The target was UPF0250 protein A3I02_03575 from Betaproteobacteria, or possibly one domain of it.

Target sequence: MIEPTLLEYPCDFPIKILGHSQAGFAQAVLGVVRRHAPDFDGAAMEMKTSKRGKYLSVTCVIRATSREQLEGLYQELCDHPMVVMVL

Starting nanobody, numbered sequentially along the chain: QVQLQESGGGLVQPGGSLRLSCAASGFTISDYAMYWVRQAPEKGLEWVSTIKRNGGTTYYKDSVKGRFTVSRDNAKNTLYLQMNSLKPEDAAQYYCARDPDFSGYITNGLYRGQGTQVTVSS

Predicted starting complex, target first:
Amino acid sequence: MIEPTLLEYPCDFPIKILGHSQAGFAQAVLGVVRRHAPDFDGAAMEMKTSKRGKYLSVTCVIRATSREQLEGLYQELCDHPMVVMVL
Amino acid sequence: QVQLQESGGGLVQPGGSLRLSCAASGFTISDYAMYWVRQAPEKGLEWVSTIKRNGGTTYYKDSVKGRFTVSRDNAKNTLYLQMNSLKPEDAAQYYCARDPDFSGYITNGLYRGQGTQVTVSS
Repeated sequence: MIEPTLLEYPCDFPIKILGHSQAGFAQAVLGVVRRHAPDFDGAAMEMKTSKRGKYLSVTCVIRATSREQLEGLYQELCDHPMVVMVL
Repeated sequence: QVQLQESGGGLVQPGGSLRLSCAASGFTISDYAMYWVRQAPEKGLEWVSTIKRNGGTTYYKDSVKGRFTVSRDNAKNTLYLQMNSLKPEDAAQYYCARDPDFSGYITNGLYRGQGTQVTVSS
């Protein structure tokens, strides 16, 4: 049996964003992240490219302060045309 | 209660085809981005395909592009993955997945079902 677990806010919440390797992807992700987590330091954004260079992965660890914040952030990232998947 | 149930896996020869289905309940699939992911033995989850909620735009991992097609049938609340020209490296447990629901609990990432096994004989 699995016991339900509630998030305790505030918490550090890692988000990985996968997208096509194209100009402006990292800036677009940073813009979305800062709209929902204004305290996020853009210098802390970690970027990796895929083996063939066709995809870009960006990792952001944000200070999550509420369920509404996470839902809004996740929704805007998932709707962004440059974003393939958010983890 | 959100539930996803994958089906349609099986054993095929290289070059063969399979169509995977994912029956969803507890939510409307057109309201969420939906994904196919897969896991081979002793490997992590690997992204395969995405279908966006807005406009239904589709994305594919390079190694499956041109061979796999993701689609959905909103009337049946069902997601599909048509897999053509299957290769041994495509053999894996396939899961459909939805974005996490932060309104109650944080879980281990994406909502997913129990999966369906695809085996490609050499």

Every structure and every effect on binding described here was predicted by computation rather than measured.

Trial 1 changed the binder's asparagine 54 to aspartate and tyrosine 59 to asparagine in CDR2, and glycine 104 to threonine in CDR3, which together were expected to leave binding about as it was. Asn54 had hydrogen-bonded to target Asp79, while Tyr59 had rested against target His20 and Val84 and bonded to the Pro81 backbone. The variant could not be placed reliably, so this tolerance went unexplained, and the starting design was kept.

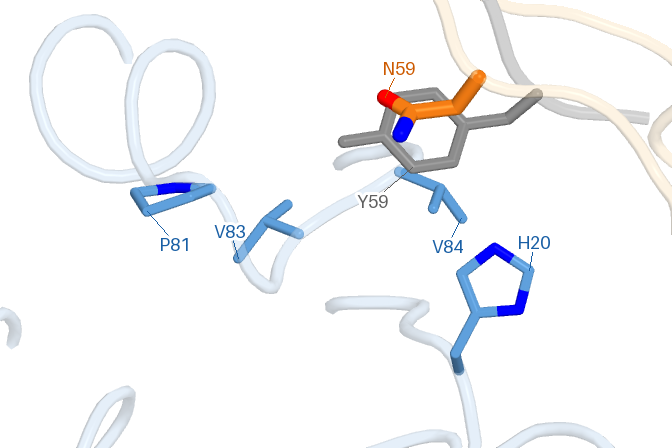
Tyrosine 59 to asparagine is shown with the old side chain gray, the new one orange, and target His20, Pro81, Val83 and Val84 blue. Only one of the repeated predictions is pictured each time, with dashes for its possible hydrogen bonds; the text goes by what most predictions agree on, which may be fewer bonds.

With serine 103 to proline in CDR3, the modeled complex in trial 2 seemed more loosely bound. Ser103 had only grazed target Arg67 and Glu71. Proline restricts the backbone and may have distorted the loop, although the variant's position was uncertain. The serine stayed.

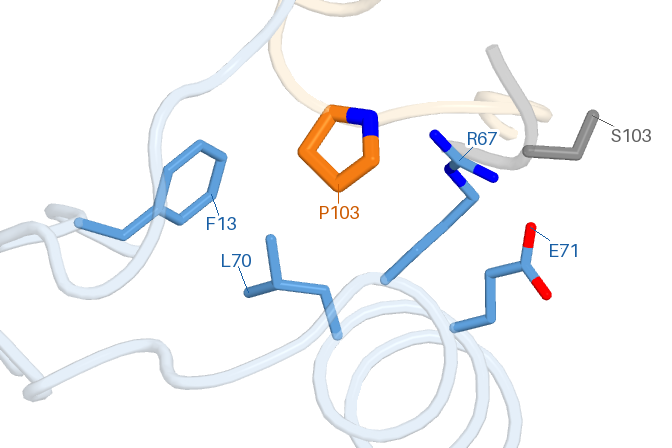
Serine 103 to proline is overlaid on the earlier pose, near target Phe13, Arg67, Leu70 and Glu71.

In trial 3, the predicted grip of the tyrosine 35 to phenylalanine variant neither tightened nor loosened appreciably. Either ring at this CDR1 position lay against target Met85, suggesting that the hydroxyl mattered little at this stage. Binder Val37 also reached Met85, and binder Arg53 gained a hydrogen bond to target Gln75, but the substitution was not adopted.

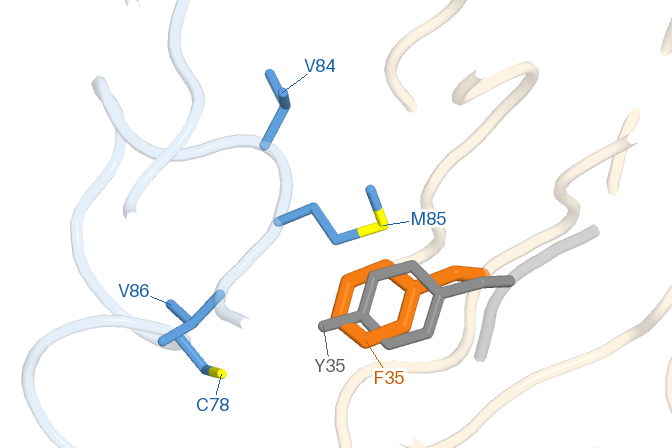
Tyrosine 35 to phenylalanine appears beside target Cys78, Val84, Met85 and Val86.

When arginine 53 to glutamine was modeled in trial 4, the complex was destabilized. The CDR2 arginine had leaned on target Gln75 and formed a salt bridge with Asp79. No dependable structure emerged, but neutral glutamine cannot supply that charge pairing, a plausible reason for the loss. Arginine was retained.

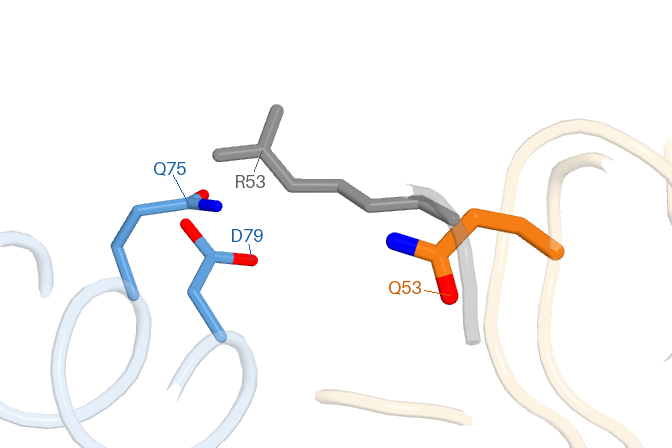
Arginine 53 to glutamine is shown with target Gln75 and Asp79.

Trial 5 combined tyrosine 35 to methionine, aspartate 101 to tyrosine and serine 103 to tryptophan, and was expected to weaken binding. Tyr35 had contacted target Met85, whereas the two CDR3 residues had hardly engaged the target. With the new arrangement unresolved, the cause could not be assigned, and the set was dropped.

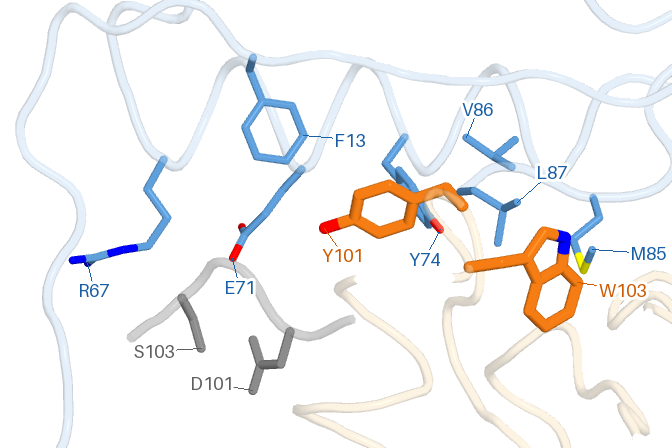
Aspartate 101 to tyrosine and serine 103 to tryptophan are overlaid on the earlier pose, near target Phe13, Arg67, Glu71 and Tyr74.

With lysine 52 to isoleucine, phenylalanine 102 to arginine and isoleucine 106 to tyrosine, the computed complex in trial 6 seemed more loosely bound. In CDR2, Lys52 had hydrogen-bonded to the target backbone at Cys78, His80 and Val83. In CDR3, Phe102 had nestled among target Phe13, Arg67, Leu70, Glu71 and Tyr74, and Ile106 against Leu7 and Phe13. Removing a donor from a polar site or putting charge on a partly hydrophobic patch could each have hurt. The variant had no reliable placement and was discarded.

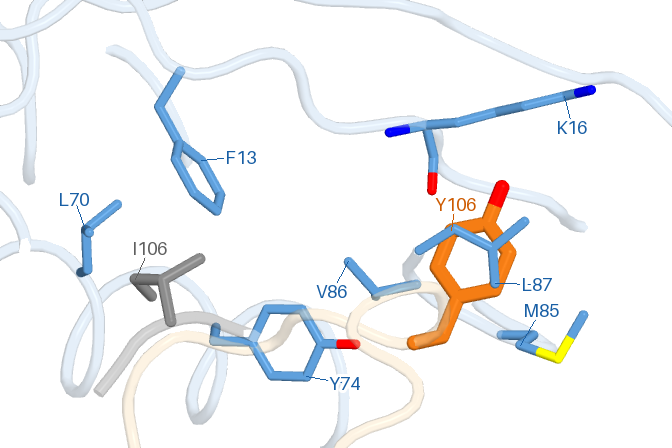
Isoleucine 106 to tyrosine is overlaid on the earlier pose, near target Phe13, Lys16, Leu70 and Tyr74.

In trial 7, the predicted grip of the glycine 104 to leucine variant stayed about the same. Gly104 had only brushed target Leu6 and Arg67, so there may have been room for a side chain, though where the leucine sat was unclear. The starting design remained the best design so far.

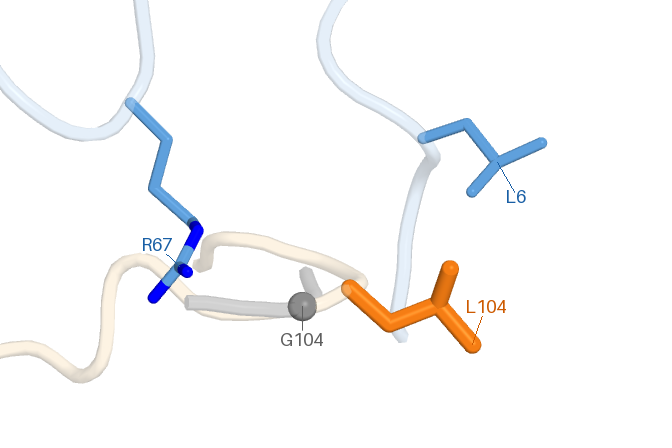
Glycine 104 to leucine appears beside target Leu6 and Arg67.

When isoleucine 106 to threonine was modeled in trial 8, the complex was stabilized. The isoleucine's hydrophobic contacts with target Leu7 and Phe13 gave way to a hydrogen bond between the backbones of binder Thr106 and target Thr5. The smaller, more polar residue perhaps let CDR3 align with the target's N-terminal loop. This became the best design so far.

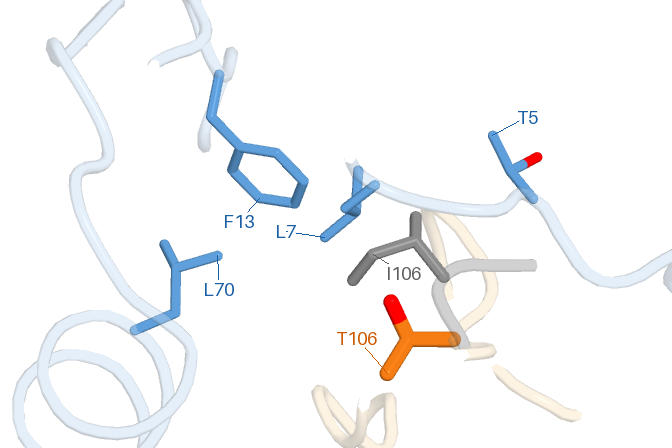
Isoleucine 106 to threonine is shown with target Thr5, Leu7, Phe13 and Leu70.

Trial 9 changed asparagine 54 to threonine, phenylalanine 102 to proline and tyrosine 111 to tryptophan, and was expected to weaken binding. Asn54 and CDR3's Tyr111 had made only glancing contacts, but Phe102 had pressed against target Phe13, Leu70, Glu71 and Tyr74. Losing that ring was a likely cause, although no trustworthy structure confirmed it. The set was rejected.

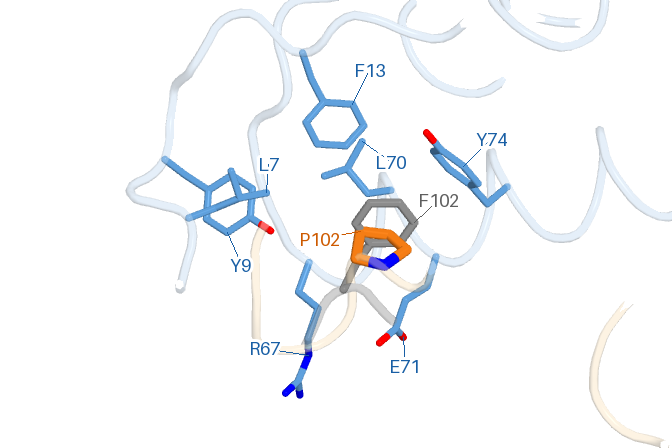
Phenylalanine 102 to proline appears among target residues including Phe13, Leu70, Glu71 and Tyr74.

With aspartate 99 to asparagine, proline 100 to leucine and threonine 107 to valine, all in CDR3, the modeled complex in trial 10 seemed far more tightly bound. Asp99 had touched target Cys78, whereas Asn99, whose amide can donate as well as accept, hydrogen-bonded to the target's Val86 backbone. Leu100 and Val107 made no lasting contacts, though their predecessors had met target Tyr74, and Ile2 and Pro4, respectively. The backbone of binder Tyr60 gained a bond to target His20, and that of binder Gly104 paired with the target's Leu7 backbone. No single substitution could be credited, and all three were carried forward.

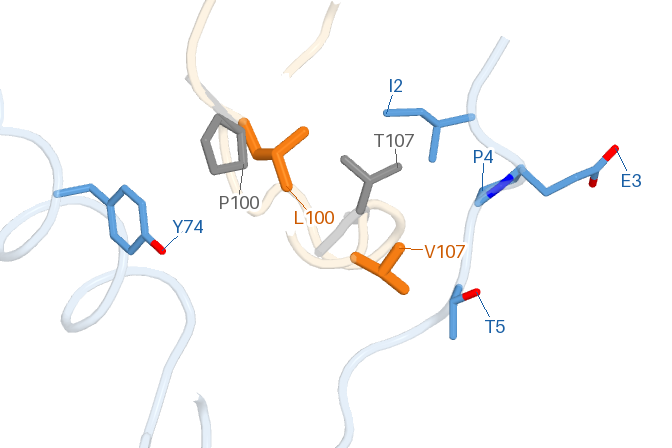
Threonine 107 to valine and proline 100 to leucine are shown with target Ile2, Glu3, Pro4, Thr5 and Tyr74.

In trial 11, the predicted grip of the lysine 52 to leucine variant loosened greatly. Lys52 had bonded to the backbone of target Cys78, His80 and Val83, around a helix end where exposed carbonyls suit a positive amino group. The variant's placement was doubtful, but leucine's inability to donate those bonds probably explained the loss. Lysine stayed.

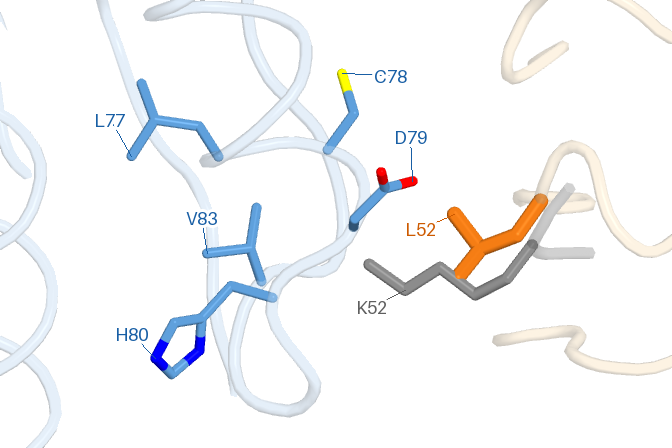
Lysine 52 to leucine appears beside target Leu77, Cys78, Asp79, His80 and Val83.

When lysine 52 to tryptophan, tyrosine 59 to methionine and glycine 104 to methionine were modeled in trial 12, the complex was strongly destabilized. Each original residue had bonded to the target backbone, Lys52 as before, Tyr59 at Pro81 and Gly104 at Leu7. Losing the lysine may have sufficed, but no clear binding arrangement emerged. None of the substitutions was kept.

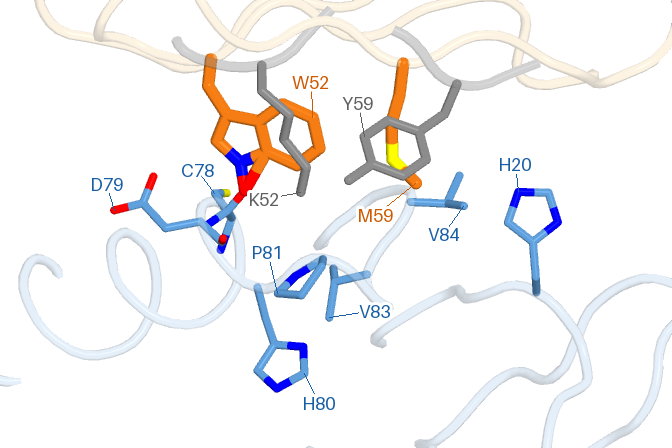
Lysine 52 to tryptophan and tyrosine 59 to methionine are shown near target Cys78, His80, Pro81, Val83 and Val84.

Trial 13 changed threonine 50 to isoleucine, aspartate 101 to lysine and glycine 104 to glutamate, and was expected to weaken binding greatly. In CDR2, Ile50 touched target Val84 and Met85 but lacked the threonine's hydrogen bond to the Val84 backbone. Glu104 lost the glycine's pairing with target Leu7, while position 101 stayed peripheral. Binder Tyr60, Asp62 and Asn99 also lost hydrogen bonds, and together these losses apparently outweighed a bond gained by binder Tyr35. The variant was set aside.

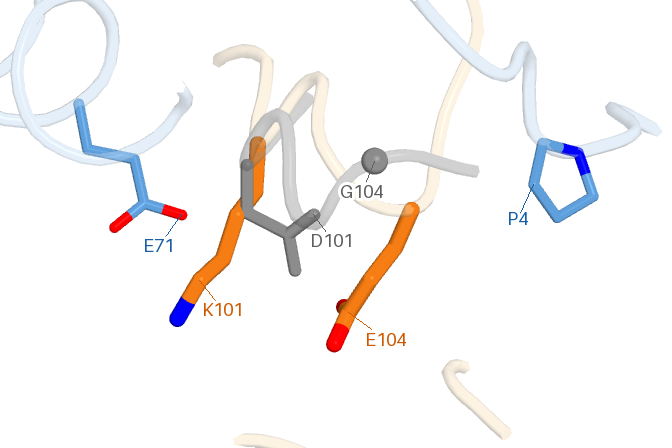
Glycine 104 to glutamate and aspartate 101 to lysine appear near target Pro4 and Glu71, with the old binder overlaid on the new pose.

With tyrosine 105 to aspartate, asparagine 108 to threonine and glycine 109 to proline in CDR3, the computed complex in trial 14 seemed more tightly bound. Tyr105 had lain against target Pro4 and Leu6 and paired backbones with Thr5, whereas Asp105 paired with Leu7. Positions 108 and 109 had lacked stable contacts, but Thr108 now skimmed the target's N-terminal loop and Pro109 settled against target Met1, Ile2 and Phe13, a plausible home for a nonpolar ring. Elsewhere in the binder, Tyr35 and Arg53 gained hydrogen bonds, Tyr60 lost its own, and Phe102 left target Phe13 and Tyr74. The three substitutions entered the best design so far together.

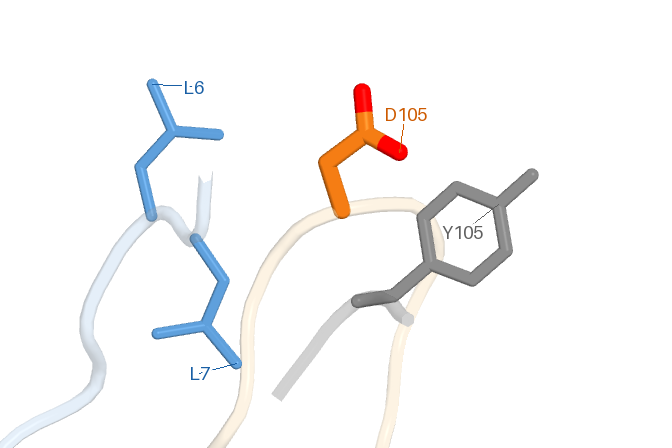
Tyrosine 105 to aspartate appears beside target Leu6 and Leu7, with the old binder overlaid on the new pose.

In trial 15, the predicted grip of the threonine 108 to valine variant was essentially unchanged. Valine sat against target Pro4, which threonine had only skimmed, and binder Phe102 and Thr106 reached target Leu7 and Leu6, respectively. The added contacts brought no evident benefit, so threonine stayed.

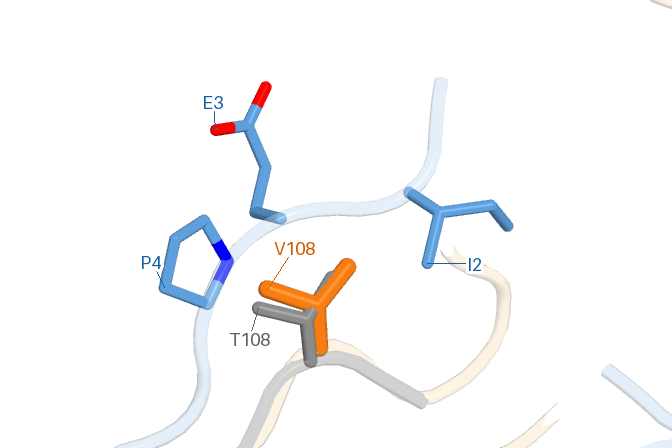
Threonine 108 to valine is shown with target Ile2, Glu3 and Pro4.

When aspartate 31 to histidine was modeled in trial 16, the complex was largely unaffected. The CDR1 aspartate had scarcely reached target Gln75, and histidine found no consistent partner, as suited a position on the rim. It was not carried forward.

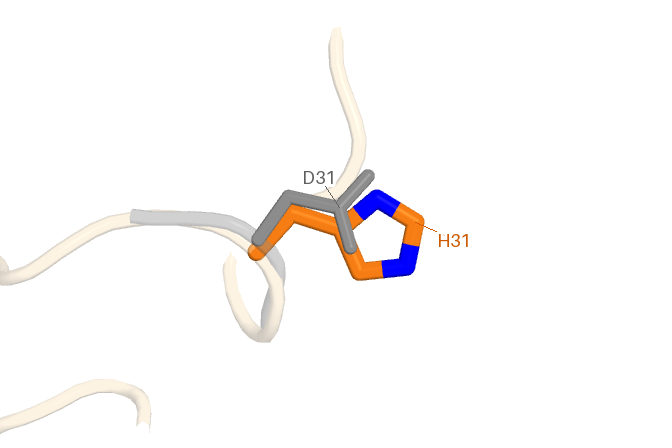
Aspartate 31 to histidine is shown with no target residue close enough to draw.

Trial 17 changed asparagine 99 to tryptophan, phenylalanine 102 to glutamate and threonine 106 to phenylalanine, and was expected to weaken binding sharply. Trp99 contacted target Tyr74, Gln75 and Cys78 but lacked the bond to Val86. Glu102 gave up the ring's packing against target Arg67, Leu70 and Glu71, and Phe106 left target Pro4 and Thr5. Binder Tyr35 and Arg53 lost hydrogen bonds too, suggesting disruption beyond CDR3. The set was dropped.

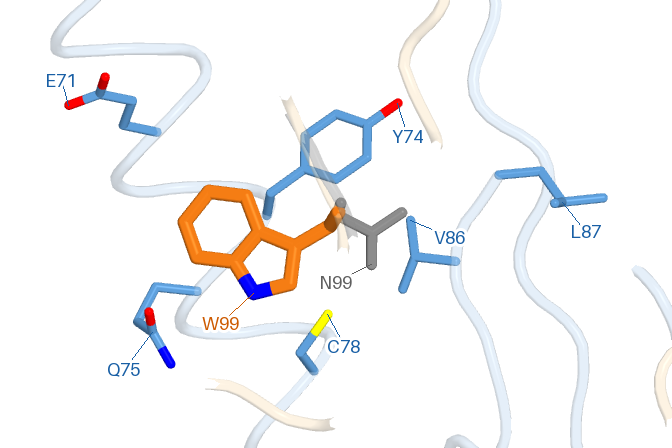
Asparagine 99 to tryptophan appears among target residues including Tyr74, Gln75, Cys78 and Val86.

With asparagine 99 to threonine, leucine 100 to proline and aspartate 105 to tyrosine, the modeled complex in trial 18 seemed far more loosely bound. Positions 99 and 105 lost their bonds to the backbones of target Val86 and Leu7, and Pro100 kept the leucine's contact with target Tyr74 but not Glu71. Binder Phe102 regained target Phe13 and Tyr74, apparently too little compensation. The best design so far stood.

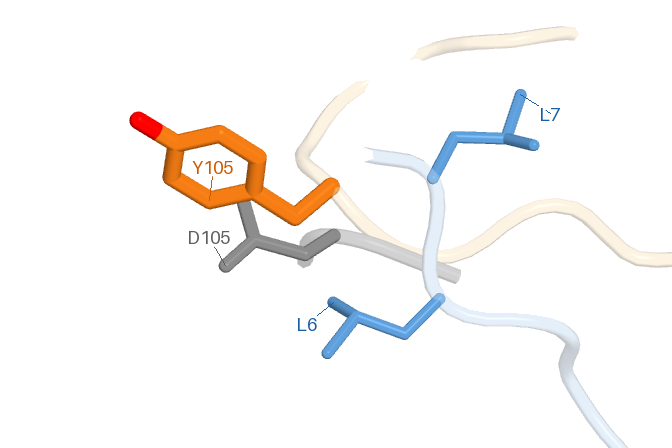
Aspartate 105 to tyrosine is shown with target Leu6 and Leu7.

In trial 19, the predicted grip of the variant carrying threonine 106 to valine, threonine 108 to serine and proline 109 to glycine loosened. Val106 made only faint contact with target Pro4 and Thr5, Ser108 had no steady partner, and the proline's packing against target Met1, Ile2 and Phe13 vanished. A more flexible CDR3 may have held this region less well, despite a new backbone bond from binder Asp105 to target Thr5. The substitutions were not kept.

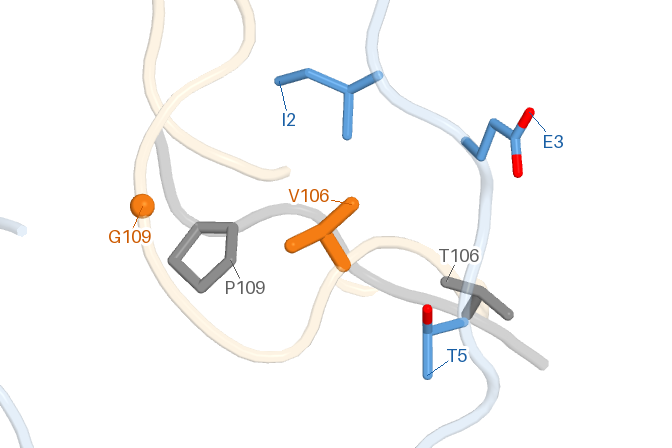
Threonine 106 to valine and proline 109 to glycine appear near target Ile2, Glu3 and Thr5, with the old binder overlaid on the new pose.

The best design overall came from trial 14 and was predicted to bind far better than the start, with a confidently modeled interface. Its new residues all lay in CDR3: Asn99, Leu100, Asp105, Thr106, Val107, Thr108 and Pro109.

Final sequence: QVQLQESGGGLVQPGGSLRLSCAASGFTISDYAMYWVRQAPEKGLEWVSTIKRNGGTTYYKDSVKGRFTVSRDNAKNTLYLQMNSLKPEDAAQYYCARNLDFSGDTVTPLYRGQGTQVTVSS

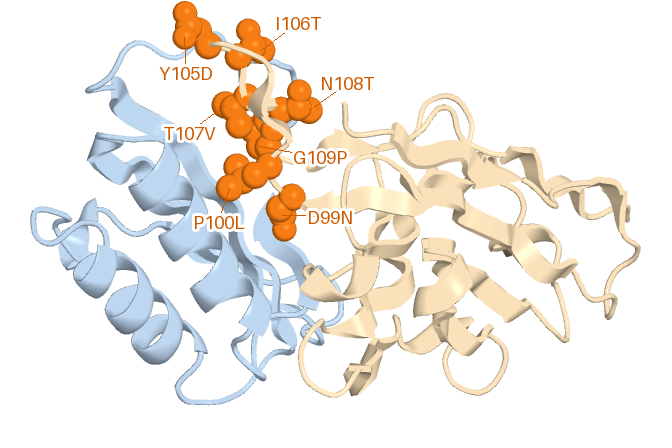
The whole final complex is shown with the target pale blue, the binder pale orange, and side chains that differ from the start as orange spheres.

The predictions favored a binder that satisfied the target's exposed backbone. Single substitutions gave the clearest support to positive side chains in CDR2, with Lys52 at the target's helix end and Arg53 opposite target Asp79. In the final model, binder Tyr35, Thr50, Tyr59 and Asn99 offered polar groups to the target backbone between Pro81 and Val86, while framework Trp47 covered target Leu18, Tyr55, Val84 and Met85.

In CDR3, the predictions favored hydrophobic Leu100 and Phe102 against the target's helix, threonine over isoleucine at 106, backbone pairing from Asp105 and Val107 to the target's N-terminal loop, and Pro109 on the neighboring nonpolar patch. Apart from Thr106, these preferences rested on combined substitutions. The predictions argued against a hydrophobic residue at 52, losing the charge at 53 and proline at 103, and, less directly, against removing the ring at 102 or trading backbone hydrogen bonds for bulk.